Target, an insect protein resembling cellular retinoic acid-binding protein 2: MASLVGNYQHVKNENLDEYFKVIGVPYIPRKMMSMTSPRLEISKAEDDKWSIRIITMMRTVELTFKIGEEFEESMPAGVTLKNVASLEEDGSLVIKSEGPNNTKVTRKYDLQDDQIILTMTHEESGIAAKRYFQKIP

Starting binder, a nanobody: QVQLVESGGGLVQPRGSLRLSCAASGFLLRDFRTSWYRQAPGKEREMVSTISAGSGRTNYSDSVKGRFTISRDNAKNTVYLHMNSLKPEDTAVYYCNAEYYLISPWGQGTQVTVSS

In silico complex, binder last:
């Protein structure tokens, strides 16, 4: 069974600007982030600790977590997300996040053949975006 | 075109003062956390001071607390570093960095030299 663990290069986006808009990203950062083409590194240690690294020329953002255990994620403007990750029966990784004012978003990492499709959904509006990543050596 | 441009560096005597400027074009610094870093020859780049997006909360490294002040002028889209009581140890290239999640543009740097 194929594993999410690996290195991936961003290929394309779908609806990313609308997603950023609905979650409150200001206009200029929204346009700048839509132009990024990150590398994605997913790893899993022997103690079942997961790591997702999102790497650009400018910086790396890293999430570390165990399935089922709440972890915090610092976002711009002092916002903190409370996250819980789960594995679905189809092998996809889902991170459910809660921010201020009961804001809820979901990030789903699906592996199809040699691509990861990251779907980001703003739960209240149903607005979703996708980022596509191609596996690299 | 997104750009940060530092200015105000130069040669200064010990215990002197300088004001560095970091001017942004193509984006608004109020949306970004802005930091000053410095790098002396042969040393690792180190954080000097930071100012938060929006509220403008400030932080300083221990080596500069009480001597340096960071501020932001939103109307001029510029962040400043007011440096007082300068020491030879403050000699470095000073860099401006703005950060929003995956976005972290850098300036090219401005030289500060404190001579005896």
């Amino acid at each position: 069974m194929a594993s999410l663990v690996g290195n991936y290069q961003h290929v394309k986006n779908e609806n990313l600007d609308e997603y950023f808009k609905v979650i409150g990203v200001p206009y200029i950062p929204r346009k700048m982030m839509s132009m990024t083409s990150p590398r994605l590194e997913i790893s899993k240690a022997e103690d079942d600790k997961w790591s997702i690294r999102i790497i650009t020329m400018m910086r790396t953002v890293e999430l570390t977590f165990k399935i089922g255990e709440e972890f915090e994620e610092s976002m711009p403007a002092g916002v903190t997300l409370k996250n819980v990750a789960s594995l679905e029966e189809d092998g996809s990784l889902v991170i459910k996040s809660e921010g201020p004012n009961n804001t809820k978003v979901t990030r789903k990492y699906d592996l199809q053949d040699d691509q990861i499709i990251l779907t980001m959904t703003h739960e209240e509006s149903g607005i979703a975006a996708k980022r596509y990543f191609q596996k690299i050596p | 075109q997104v750009q940060l441009v530092e200015s105000g560096g130069g040669l200064v005597q010990p215990r002197g003062s300088l004001r560095l400027s970091c001017a942004a074009s193509g984006f608004l610094l109020r949306d970004f956390r802005t930091s000053w870093y410095r790098q002396a020859p042969g040393k690792e780049r180190e954080m000097v001071s930071t100012i938060s997006a929006g509220s403008g909360r400030t932080n300083y490294s221990d080596s500069v607390k009480g001597r340096f002040t960071i501020s932001r002028d939103n109307a001029k889209n510029t962040v400043y570093l007011h440096m007082n009581s300068l020491k030879p140890e403050d000699t470095a290239v000073y860099y401006c960095n703005a950060e929003y999640y995956l976005i972290s543009p850098w300036g090219q740097g401005t030289q500060v030299t404190v001579s005896s």

The target site is largely hydrophobic, spanning helical residues I28, P29, M32 and M33, strand residues I54, V61 and M75, and loop residues such as P26 and P76, with charged R59 alongside. The nanobody meets it mainly through its CDR1 and CDR3 loops. Numbering is sequential along each chain, not by an antibody scheme, and swaps always name binder residues. All structures and outcomes here are predictions, with no measurements behind them.

## Step 1: P105F

Problem: P105 in CDR3 only grazes target M58. Would P105F improve on the starting design?

Solution: Yes, a predicted improvement, and it becomes the running best. F105 rests against target M32, probably because its ring reaches hydrophobic surface that proline cannot.

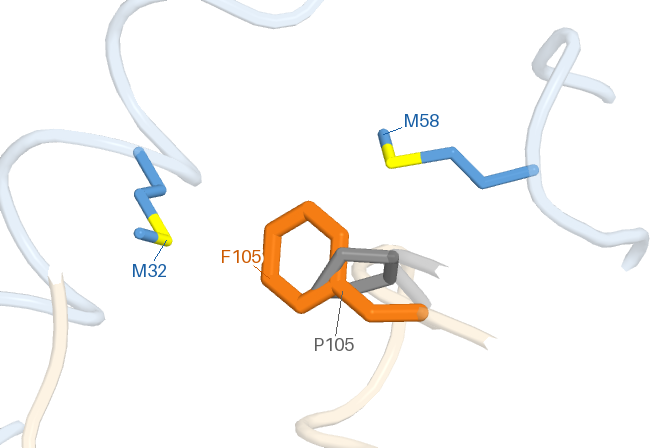
P105F near target M32 and M58, with the old side chain gray, the new one orange and target residues blue. Only one of the repeated predictions is pictured each time, with dashes for its possible hydrogen bonds; the text goes by what most predictions agree on, which may be fewer bonds.

## Step 2: Y101G

Problem: Y101 in CDR3 contacts target M33, V61 and M75 and hydrogen-bonds to E73 and, through the backbone, R59. Would Y101G strengthen the grip?

Solution: No, the predicted grip is far weaker, and no reliable pose emerges. Glycine likely leaves a hydrophobic hollow empty and loosens the loop.

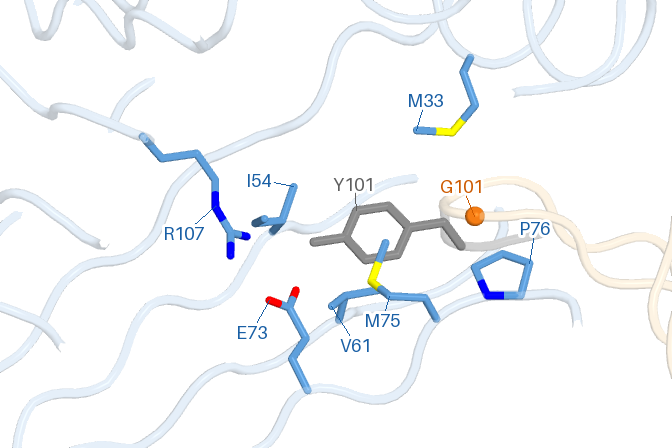
Y101G overlaid on the earlier pose, among target M33, V61, E73 and M75.

## Step 3: R57Y and Y101K

Problem: R57 in CDR2 brushes target G78, while Y101 lies against target M33, V61 and M75. Would R57Y with Y101K make a stronger or weaker binder?

Solution: Much weaker in the prediction, with no trustworthy placement. Burying lysine's charge among hydrophobic residues is a plausible cause, though neither swap is tested alone.

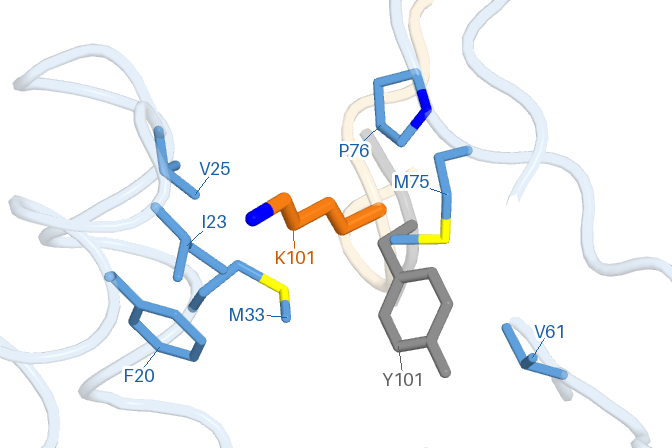
Y101K overlaid on the earlier pose, among target F20, M33, V61 and M75.

## Step 4: A53S and Y101G

Problem: A53 in CDR2 touches target A77, and Y101 still sits by target M33. What follows from A53S with Y101G?

Solution: Decline, predicted to be steep, with the pose uncertain. Y101G does this by itself, so little can be learned about A53S.

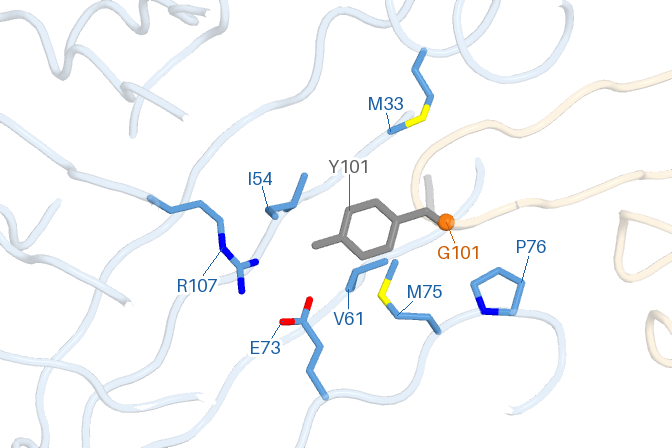
Y101G with target M33, V61, E73 and M75.

## Step 5: F32D

Problem: F32 in CDR1 leans on target P29 and M32. Gain, loss or no change from F32D?

Solution: A large computed loss, leaving no dependable pose. Aspartate probably covers this nonpolar helix face poorly and is costly to strip of water.

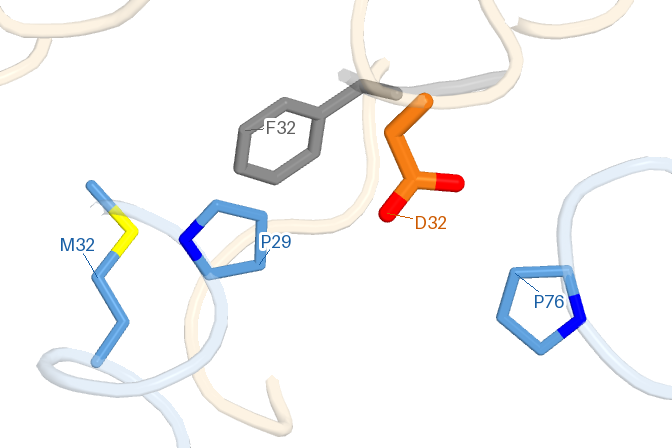
F32D overlaid on the earlier pose, beside target P29 and M32.

## Step 6: F27I and D31E

Problem: In CDR1, F27 contacts target I28 and D31 contacts target P26. Would F27I with D31E improve on the running best?

Solution: Yes, a predicted improvement, and both are kept. I27 only skims target I28 and M32, but E31 touches target P26 and P29 and hydrogen-bonds to the I28 backbone. Glutamate's extra reach may help, though the swaps cannot be credited separately.

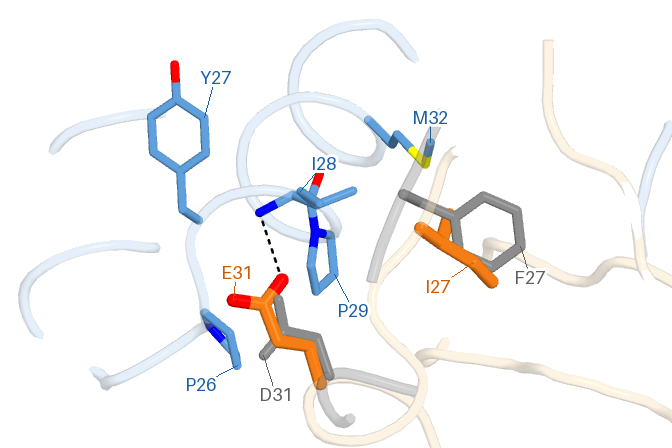
F27I and D31E beside target P26, I28, P29 and M32.

## Step 7: R30S and Y101F

Problem: R30 in CDR1 has no lasting target contact. Y101 now touches target M33, I54 and V61, having lost its bond to E73. Would R30S with Y101F strengthen the grip?

Solution: Yes, predicted binding strengthens, and both join the running best. S30 also makes no steady contact. F101 nestles among target F20, V25, M33, M75 and P76, keeping the backbone bond to R59. A ring without a hydroxyl may suit this greasy pocket, but Y101F is not isolated.

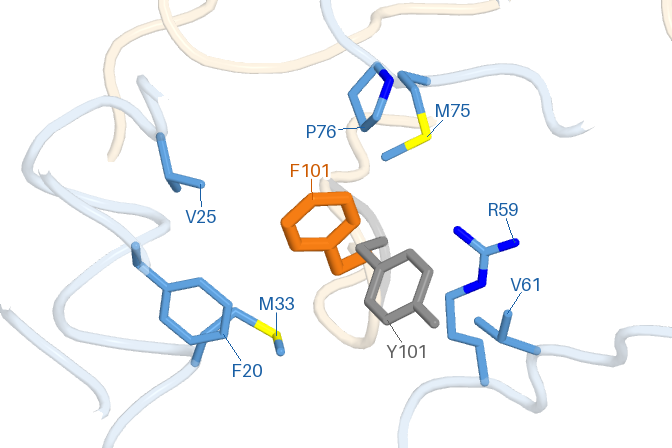
Y101F among target F20, V25, M33, M75 and P76.

## Step 8: F105L

Problem: F105 rests against target M32. Would F105L give a stronger or weaker binder?

Solution: Far weaker, as modelled. L105 still touches target M32, but binder L28 and E31 lose their contacts with target I28. The broad ring may help hold the binder against this helix.

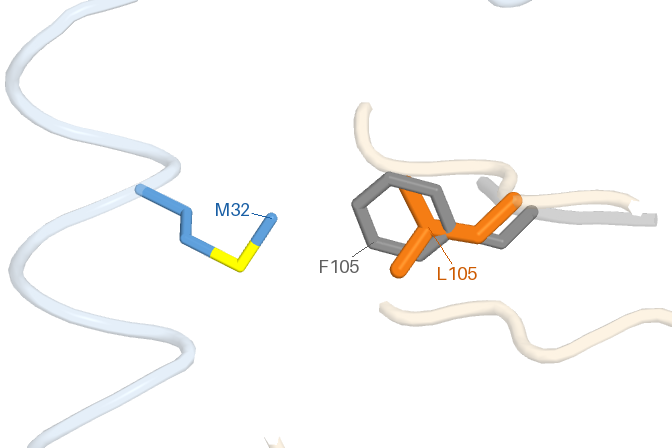
F105L beside target M32.

## Step 9: E31D and F101W

Problem: E31 hydrogen-bonds to the backbone of target I28, and F101 occupies the pocket by target F20. What comes of E31D with F101W?

Solution: Decline, in the prediction. D31 loses that bond, while W101 keeps target M33 but trades F20, V25, M75 and P76 for I54 and V61. Aspartate may be too short, tryptophan too bulky, or both.

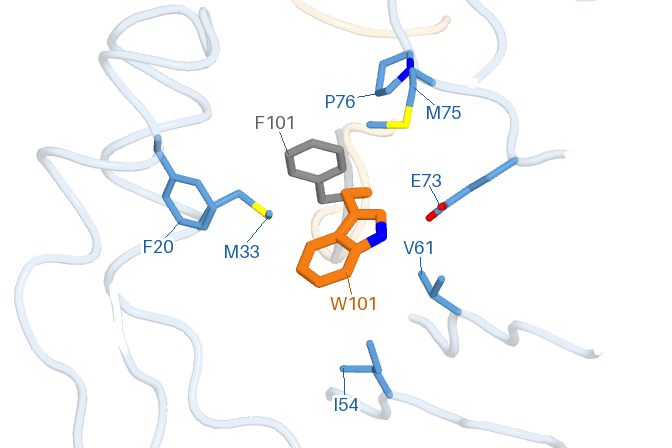
F101W among target F20, M33, I54 and V61.

## Step 10: F32Y and S104D

Problem: F32 contacts target I28 and P29, and S104 in CDR3 contacts target M58 and R59. Gain, loss or no change from F32Y with S104D?

Solution: A large predicted loss. Y32 keeps only target P29, and D104 retains its neighbours without forming a salt bridge to target R59. Added polarity at either position could be responsible.

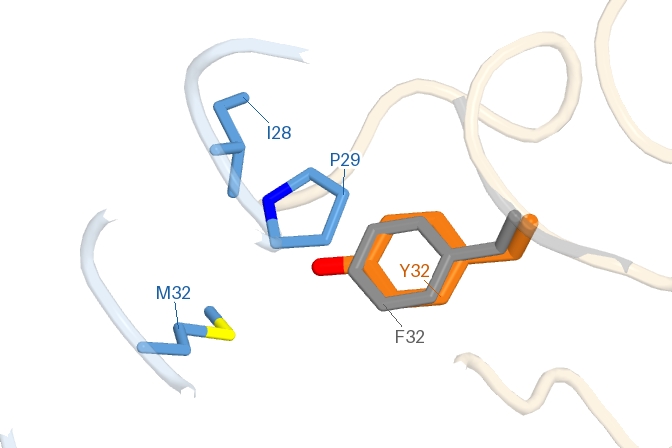
F32Y beside target I28, P29 and M32.

## Step 11: Y100M

Problem: Y100 in CDR3 sits among target V25, P26, P29 and P76. Would Y100M improve on the running best?

Solution: No, a major predicted setback, with no convincing pose. Prolines stack well against aromatic rings, and flexible methionine probably cannot supply that flat face.

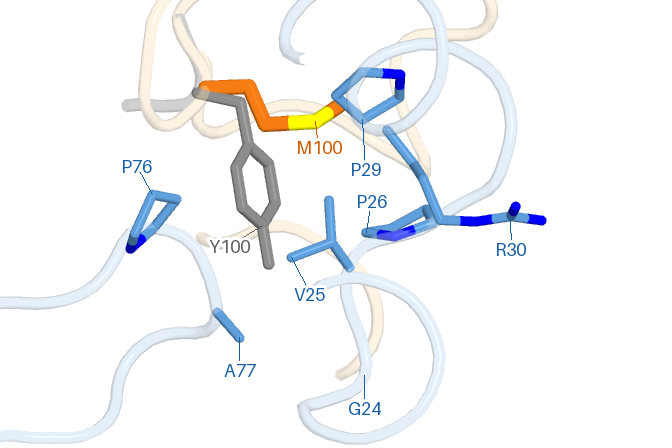
Y100M overlaid on the earlier pose, among target V25, P26, P29 and P76.

## Step 12: Y100F

Problem: Y100 lies against target V25 and those same prolines. Would Y100F strengthen the grip?

Solution: No, the predicted grip weakens, though less than with methionine. F100 keeps the same neighbours, but elsewhere binder F101 loses target F20 and binder S55 loses its bond to target A77. The contacts do not explain why the hydroxyl matters.

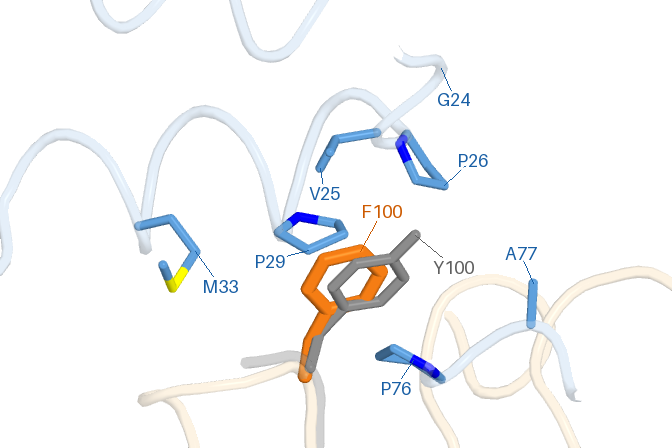
Y100F among target V25, P26, P29 and P76.

## Step 13: I103F

Problem: I103 in CDR3 fits among target M32, M33 and M58. Would I103F make a stronger or weaker binder?

Solution: Much weaker, by prediction. F103 adds target T36, yet binder E31 and F32 stop packing against target I28. The larger ring may nudge the binder out of position, so an extra contact need not help.

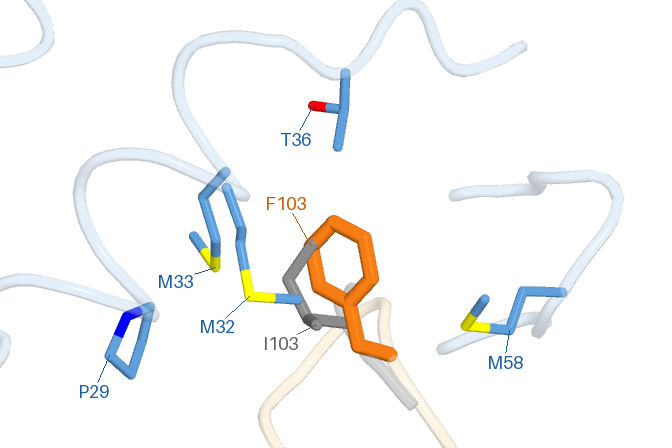
I103F among target M32, M33, T36 and M58.

## Step 14: Y100L and I103L

Problem: Y100 contacts target V25 and the prolines, and I103 contacts target M32, M33 and M58. What results from Y100L with I103L?

Solution: Decline, computed to be severe. L100 loses target V25 and P26, while L103 keeps the methionines and adds target P29. The missing ring is a likely cause, though I103L may contribute.

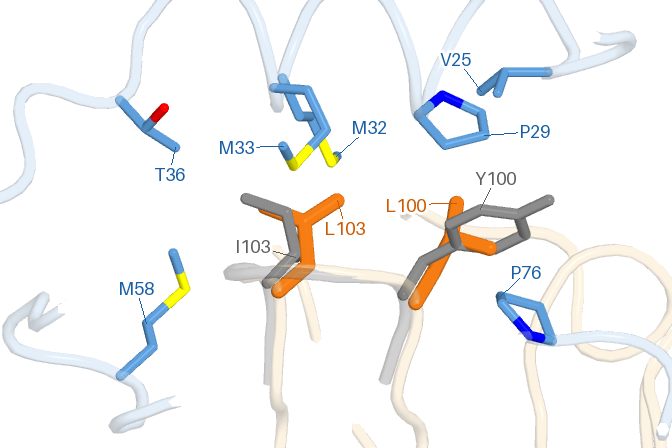
Y100L and I103L near target V25, P29, M32, M33 and P76.

## Step 15: A53W and Y100L

Problem: A53 shares a backbone hydrogen bond with target P76, which Y100 also touches. Gain, loss or no change from A53W with Y100L?

Solution: A heavy predicted loss. W53 lies against target P76 and A77, L100 misses target P26, and binder E31 loses its bond to target I28. This again fits a need for a ring at 100, but tryptophan's share is unknown.

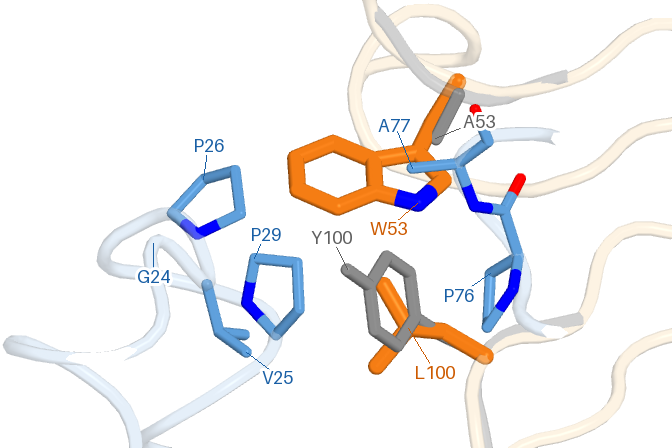
A53W and Y100L near target V25, P26, P29, P76 and A77.

## Step 16: F105P

Problem: F105 contacts target M32. Would restoring proline with F105P improve on the running best?

Solution: No, a large modelled setback. P105 touches target M58 instead, and binder E31 and F32 slip off target I28. As with leucine, losing the ring seems to unsettle CDR1.

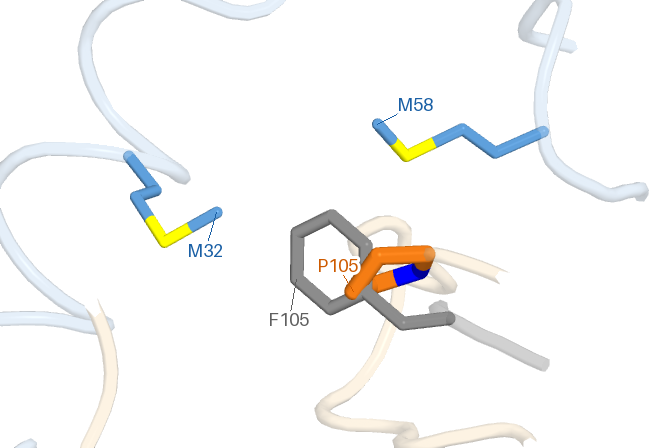
F105P near target M32 and M58.

## Step 17: I27V and E99F

Problem: I27 skims target I28 and M32, while E99 in CDR3 forms a salt bridge with target R59. Would I27V with E99F strengthen the grip?

Solution: No, predicted binding is far weaker, and the pose becomes unreliable. Removing the charge partner of target R59 is the likelier cause, though the swaps are not separated.

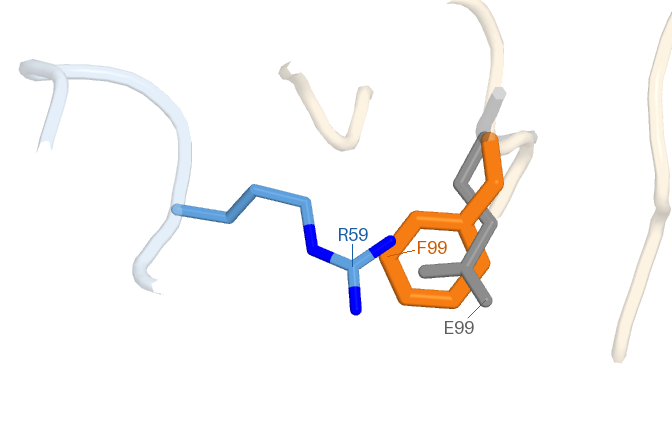
E99F overlaid on the earlier pose, beside target R59.

## What the target wants

The best design comes from step 7 and carries F27I, R30S, D31E, Y101F and P105F. It is predicted to bind far better than the start, with a confidently modelled interface.

Final sequence: QVQLVESGGGLVQPRGSLRLSCAASGILLSEFRTSWYRQAPGKEREMVSTISAGSGRTNYSDSVKGRFTISRDNAKNTVYLHMNSLKPEDTAVYYCNAEYFLISFWGQGTQVTVSS

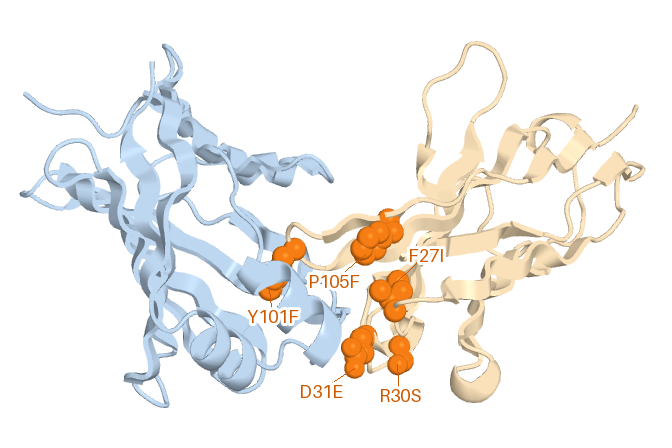
The final complex, with the target pale blue, the binder pale orange and side chains that differ from the start as orange spheres.

The predictions favor a hydrophobic CDR3 with closely matched shapes: tyrosine at 100 against the target's prolines, phenylalanine at 101 in the pocket by target F20 and M33, isoleucine at 103 among the methionines, and phenylalanine at 105 on target M32. Binder L102, never varied, contacts the target's strands. In CDR1 they favor phenylalanine at 32 on target I28 and P29. On evidence from paired swaps only, they also favor glutamate at 31, reaching the backbone of target I28, and at 99, pairing with target R59.

They disfavor removing the rings at binder positions 32, 100, 101 and 105, putting charge against the hydrophobic patch, and enlarging 103 to phenylalanine. Many designs predicted to be weaker also lose CDR1 contacts with target I28, so a swap is best judged across the whole interface.